# Substitutions in a nanobody against a DUF559 protein

The target, a DUF559 domain-containing protein from Actinomycetes: MHVQARVVDERGVVLARVDFLFDQGVIGEFDGRVKYSSHLRPGETSADVVFREKLREDALREAGWIVIRWTWAVLAHPDRLIQRIRRALDEAHRQQRPSRLWVPAA

The starting nanobody: QVQLVEYGGGSVQAGGYLRLSCVASGSLSNFANVGWYRQAPGKERELVASISQGGDENYADSVKGRFTISRDNAKNTVYLQMNSLKPEDTAVYYCAAIYVRRLSGAYWGQGTQVTVSS

The site includes a helical stretch of the target from Trp72 to Leu89, strand residues such as Val3, Phe20 and Phe30, and the loop residues Met1 and Arg33. Both chains are numbered sequentially, without an antibody scheme.

Nothing here is measured; every structure and outcome is predicted. Each variant makes substitutions in the template, the best binder so far, and is compared with it.

## A32Y, Q53F and Y59M

Problem: If the binder carried A32Y, Q53F and Y59M, would its predicted binding get stronger?

Solution: No, it is predicted to weaken greatly. In the starting binder, Ala32 in CDR1 rests against target Phe20, while in CDR2, Gln53 meets target Val3 and Tyr59 grazes target Trp72. The variant cannot be placed reliably. The new rings may crowd the strands, but no single substitution can be blamed.

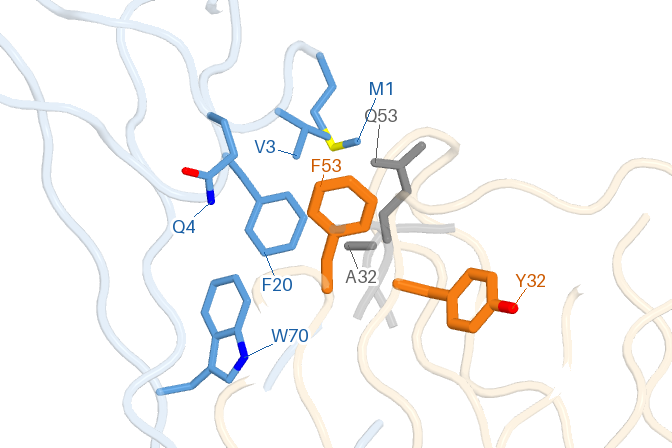
A32Y and Q53F near target Val3 and Phe20, with old side chains gray, new ones orange and target residues blue. Throughout, dashed lines are the polar contacts of just the one model drawn; some don't hold up in repeat predictions, and the text doesn't count them.

## A32I and N33F

Problem: True or false: A32I with N33F would cost the binder some predicted binding.

Solution: False; it gains predicted binding and becomes the template. Ile32 keeps target Phe20 and adds Met1, while Phe33 keeps target Leu75 and adds Pro78. Larger nonpolar side chains plausibly cover this greasy surface better. In CDR3, Leu103 gains target Ile82 and Arg86, and Ala106 gains a backbone hydrogen bond to target Asp79, although Ser104 loses one to Arg86.

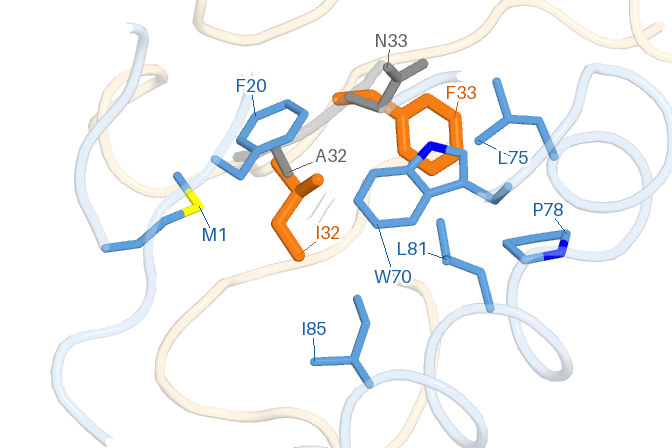
A32I and N33F beside target Met1, Phe20, Leu75 and Pro78.

## F33G and Y59N

Problem: Do F33G and Y59N weaken the modelled interaction?

Solution: Yes, they are predicted to weaken it. Glycine has no side chain to replace the ring lying against target Leu75 and Pro78. Binder position 59 only brushes target Trp72 before and after, so the missing Phe33 ring is the likelier cause.

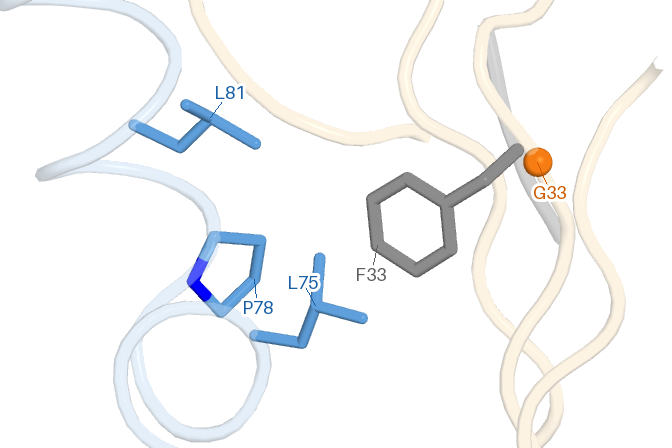
F33G beside target Leu75, Pro78 and Leu81.

## I98N and L103F

Problem: Does the variant with I98N and L103F retain less predicted affinity than the template?

Solution: Yes, it is expected to retain far less. In CDR3, Ile98 sits against target Pro78, Leu81 and Ile82. Asn98 hydrogen-bonds to the Pro78 backbone but keeps only the Ile82 packing. Phe103 extends to target Ile85 and Leu89, yet loses a backbone hydrogen bond to Arg86. The cost of burying a polar amide may outweigh the added contacts.

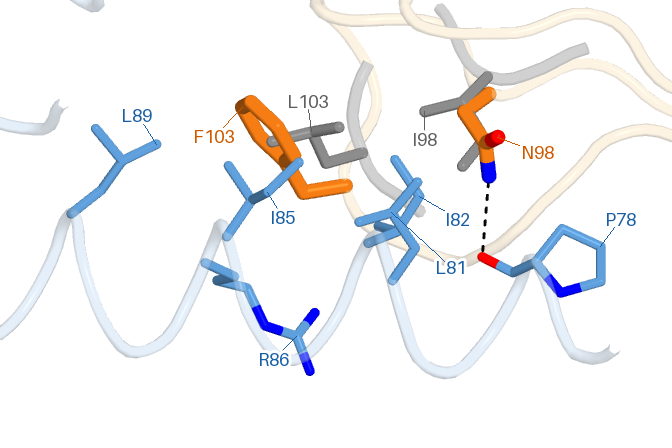
I98N and L103F among target Pro78, Ile82, Arg86 and Leu89.

## S50N and I98D

Problem: Would S50N with I98D be a step backward for this binder?

Solution: Yes, predicted binding worsens sharply, and no dependable arrangement emerges. Ser50 in CDR2 only skims target Trp72 and Leu75 in the template. Asp98 would bring a charge to the nonpolar patch of target Pro78, Leu81 and Ile82, probably the greater problem.

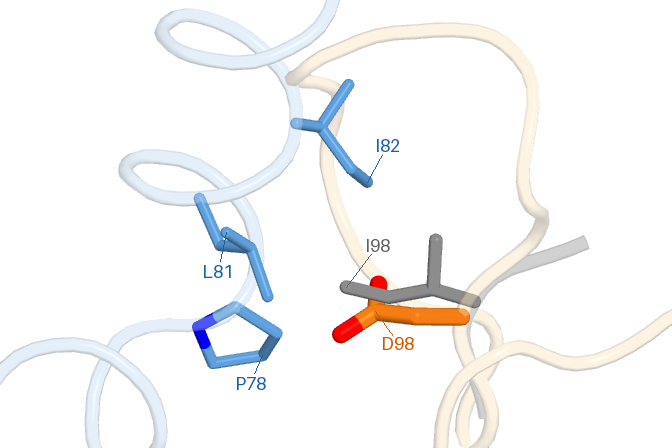
I98D laid onto the template's pose, near target Pro78, Leu81 and Ile82.

## F31K, I32R and I98Y

Problem: If the binder carried F31K, I32R and I98Y, would its computed binding get stronger?

Solution: No, computed binding would be much weaker, with no trustworthy placement. The template's Phe31 hardly reaches the target, but Ile32 and Ile98 both lie on nonpolar surface. A charged arginine and a bulky tyrosine may fit those places poorly.

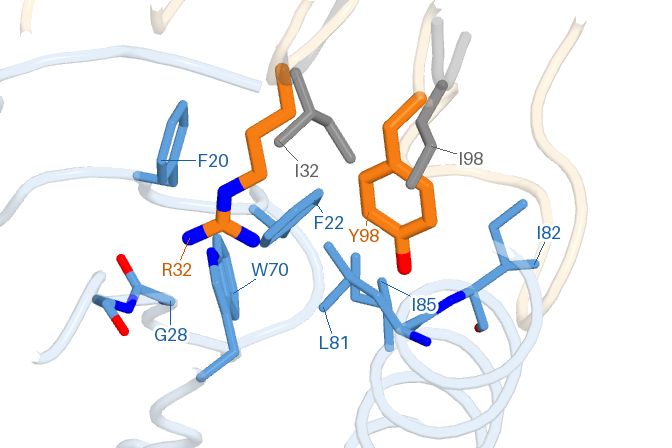
I32R and I98Y overlaid on the template's pose, near target Phe20, Trp70, Leu81 and Ile82.

## F33S, Y59F and I98V

Problem: True or false: F33S, Y59F and I98V would cost the binder some predicted binding.

Solution: True, some predicted binding is lost. Ser33 gives up target Pro78 and only grazes Leu75, and binder Leu103 loses its packing against target Ile82 and Arg86. Val98 keeps isoleucine's partners and Phe59 stays marginal, which points to the lost ring at 33.

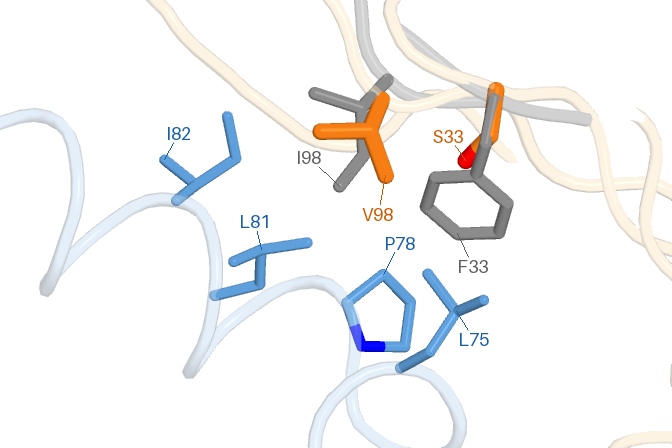
F33S and I98V beside target Leu75, Pro78, Leu81 and Ile82.

## F33L and L103W

Problem: Do F33L and L103W weaken the predicted interaction?

Solution: Yes, the modelled interaction weakens. Leu33 holds target Leu75 but misses Pro78. Trp103 finds no stable contact where leucine meets target Ile82 and Arg86, and binder Ala106 loses its hold on target Pro78 and Asp79. Both substitutions are hydrophobic, so shape seems to matter too.

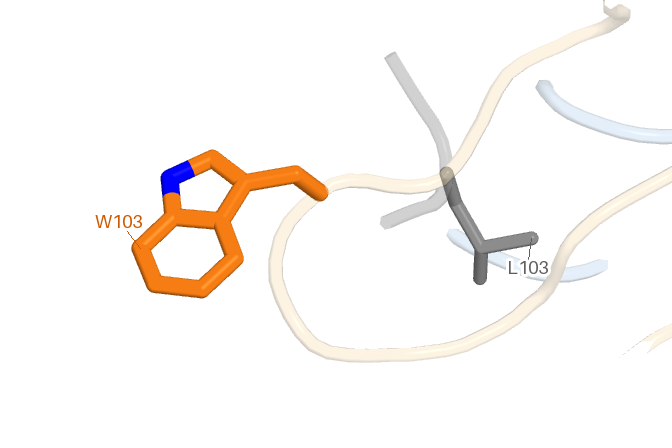
L103W with the old binder laid onto the new pose, and no target residue near enough to draw.

## G54P, V100G and R101N

Problem: Does the variant with G54P, V100G and R101N retain less predicted affinity than the template?

Solution: No, it is predicted to hold more, and all three substitutions carry forward. In CDR2, Gly54 scarcely reaches target Val3, whereas Pro54 settles against target Gln4 and Phe20. In CDR3, Gly100 gives up valine's packing with target Met1, and position 101 remains without a stable partner. Binder Ile32 gains target Trp70. Proline may help by adding surface and stiffening the loop, though its effect is not isolated.

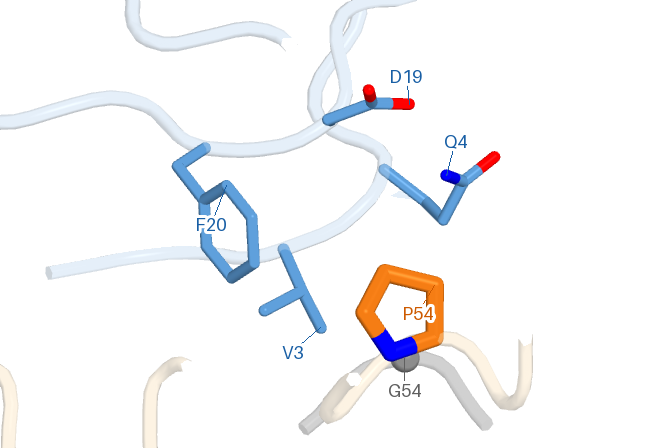
G54P beside target Val3, Gln4, Asp19 and Phe20.

## I32V and A106L

Problem: Would I32V with A106L be a step backward?

Solution: Yes, predicted binding worsens. Val32 trades target Met1 for Phe22, and Leu106 in CDR3 touches target Asp79 as well as Pro78. Binder Leu103 loses its hold on target Arg86, whose backbone hydrogen bond passes to binder Ser104. These mixed changes do not clearly explain the decline.

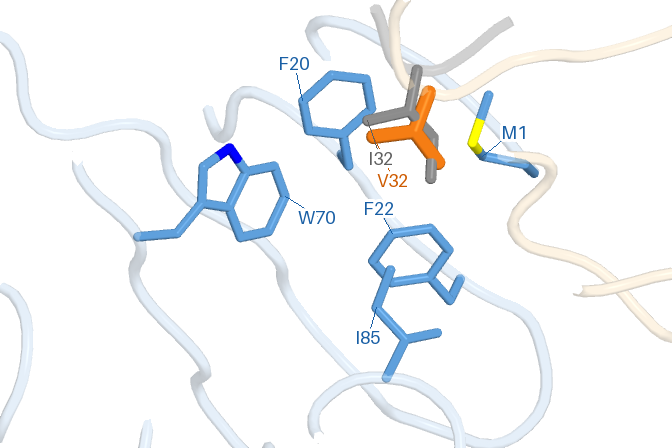
I32V among target Met1, Phe20, Phe22 and Trp70.

## P54F and A106M

Problem: If the binder carried P54F and A106M, would its predicted binding get stronger?

Solution: No, it is expected to weaken greatly. Phe54 keeps target Gln4 but swaps Phe20 for Asp19, while Met106 stays on target Pro78. The binder's framework loses packing, Tyr37 with target Ala76 and Pro78, and Leu47 with Ala76. The larger side chains may lever the framework away.

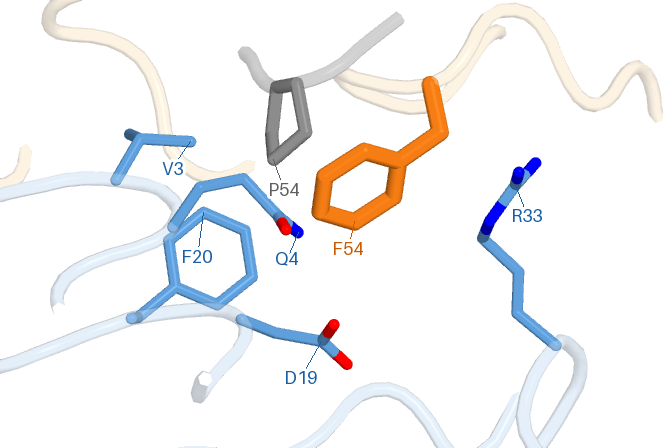
P54F near target Gln4, Asp19 and Phe20.

## Y59K, L103Y and G105P

Problem: True or false: Y59K, L103Y and G105P would cost the binder some predicted binding.

Solution: True, much of the predicted binding is lost, and the variant's position is uncertain. The template's Leu103 lies against target Ile85 and Arg86, while Tyr59 and Gly105 make only glancing contact. Tyrosine may fit badly at 103, or proline may distort CDR3.

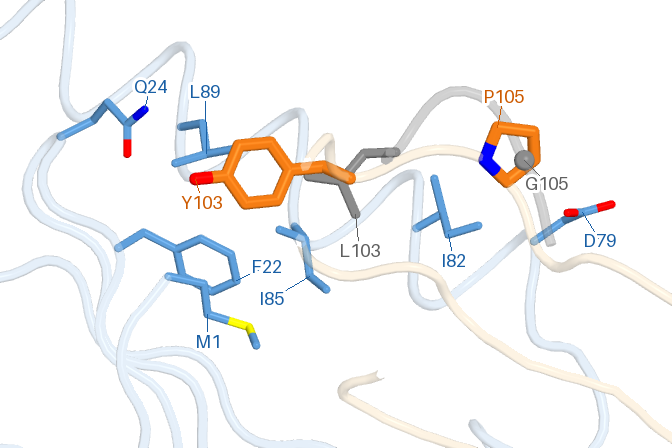
L103Y and G105P laid onto the template's pose, near target Asp79, Ile82 and Ile85.

## Y59F and I98T

Problem: Do Y59F and I98T weaken the computed interaction?

Solution: Yes, they are predicted to weaken it severely, leaving no reliable pose. Binder Tyr59 is peripheral in the template, so suspicion falls on Thr98. Threonine branches like isoleucine but would bring a hydroxyl to target Pro78, Leu81 and Ile82.

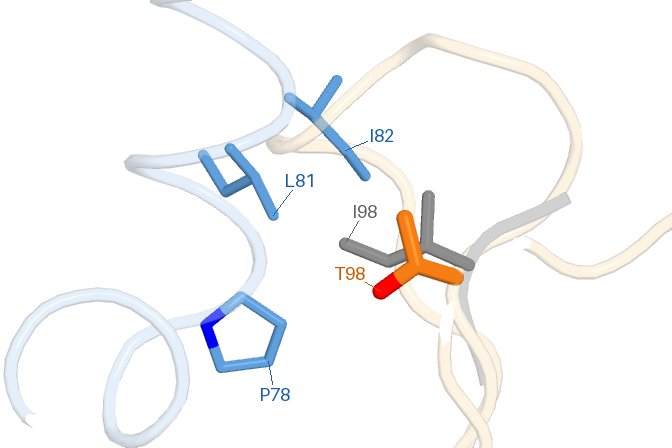
I98T overlaid on the template's pose, beside target Pro78, Leu81 and Ile82.

## N30T, N58E and Y99D

Problem: Does the variant with N30T, N58E and Y99D retain less predicted affinity than the template?

Solution: No, it holds more predicted affinity and becomes the template. Glu58 in CDR2 keeps asparagine's contacts with target Phe30 and Trp72 and adds a hydrogen bond to the backbone of target Arg33, whose positive charge may also suit it. Binder Thr30 still only brushes target Met1, and position 99 has no stable contact either way. Binder Asn101 gains a hydrogen bond to the Met1 backbone, so the credit may be shared.

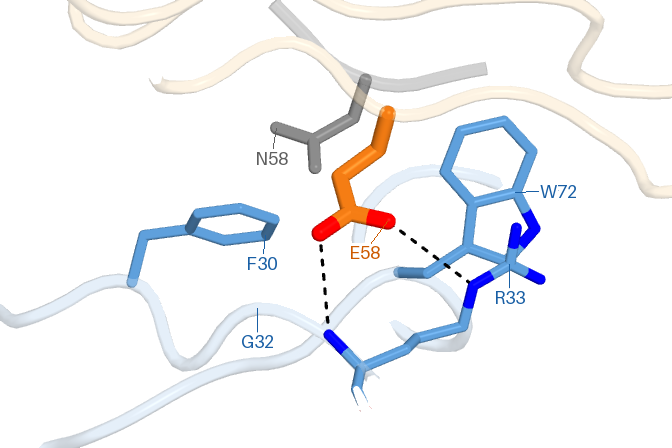
N58E beside target Phe30, Gly32, Arg33 and Trp72.

## F33W, I98A and G105V

Problem: Would F33W, I98A and G105V be a step backward?

Solution: Yes, predicted binding falls steeply, and no convincing complex forms. The template's Phe33 and Ile98 share target Pro78, so enlarging one and shrinking the other may spoil their joint fit. Val105 could also restrict CDR3 near target Asp79 and Ile82.

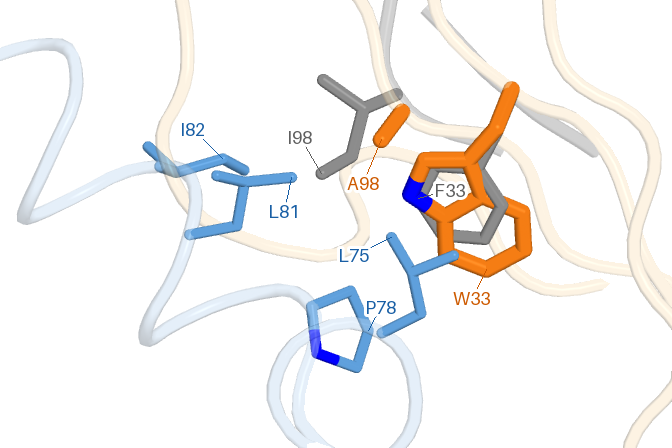
F33W and I98A laid onto the template's pose, near target Leu75, Pro78 and Ile82.

## Q53G and I98V

Problem: If the binder carried Q53G and I98V, would its predicted binding get stronger?

Solution: Yes, predicted binding strengthens, and both substitutions join the template. Binder position 53 stays marginal near target Val3 and Phe20. Val98 keeps only target Ile82, but binder Phe33 picks up target Leu81, and binder Pro54 adds target Val3 and Asp19. The smaller side chains may let their neighbours settle closer.

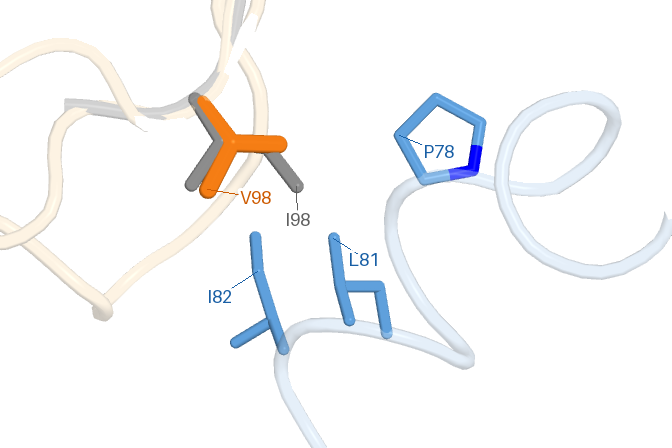
I98V beside target Pro78, Leu81 and Ile82.

## F31I and Y59F

Problem: True or false: F31I with Y59F would cost the binder some predicted binding.

Solution: False; predicted binding stays about the same, and the template is kept. Either side chain at binder position 31 only skims target Met1, Val3 and Phe20. Phe59 loses a backbone hydrogen bond to target Arg33, perhaps offset by binder Asp56 meeting target Phe30.

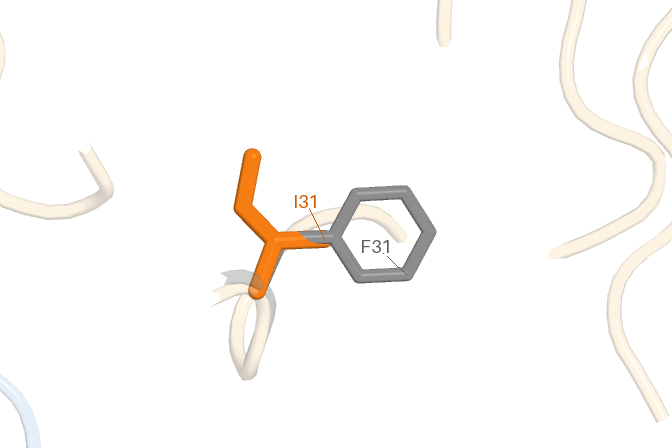
F31I, with no target residue close enough to draw.

## The resulting design

The best design, far ahead of the start in predicted binding, carries N30T, A32I, N33F, Q53G, G54P, N58E, I98V, Y99D, V100G and R101N.

Its sequence: QVQLVEYGGGSVQAGGYLRLSCVASGSLSTFIFVGWYRQAPGKERELVASISGPGDEEYADSVKGRFTISRDNAKNTVYLQMNSLKPEDTAVYYCAAVDGNRLSGAYWGQGTQVTVSS

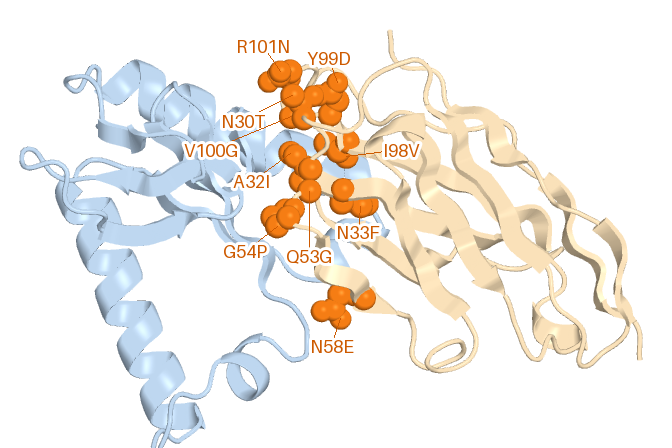
The final complex, with the target pale blue, the binder pale orange and side chains that differ from the start as orange spheres.

## What this target wants

The predictions favor closely fitted nonpolar side chains on the binder: phenylalanine at 33 against target Leu75, Pro78 and Leu81, valine or isoleucine at 98 against Ile82, and leucine at 103 along Ile82, Ile85 and Arg86. Over the strands around target Phe20, they favor isoleucine at 32 and proline at 54.

Binder Tyr37, Leu47, Ala60 and Trp108 supply framework contacts from target Trp72 to Pro78. Polar groups appear to suit the target's loops, where binder Glu58 and Asp61 engage Arg33 and binder Asn101 reaches Met1.

The predictions disfavor variants with polar, aromatic or very small residues at 98, replacements for Phe33, aromatics at 103, or extra bulk at 54 and 106. Because the substitutions come in groups, each preference remains an inference.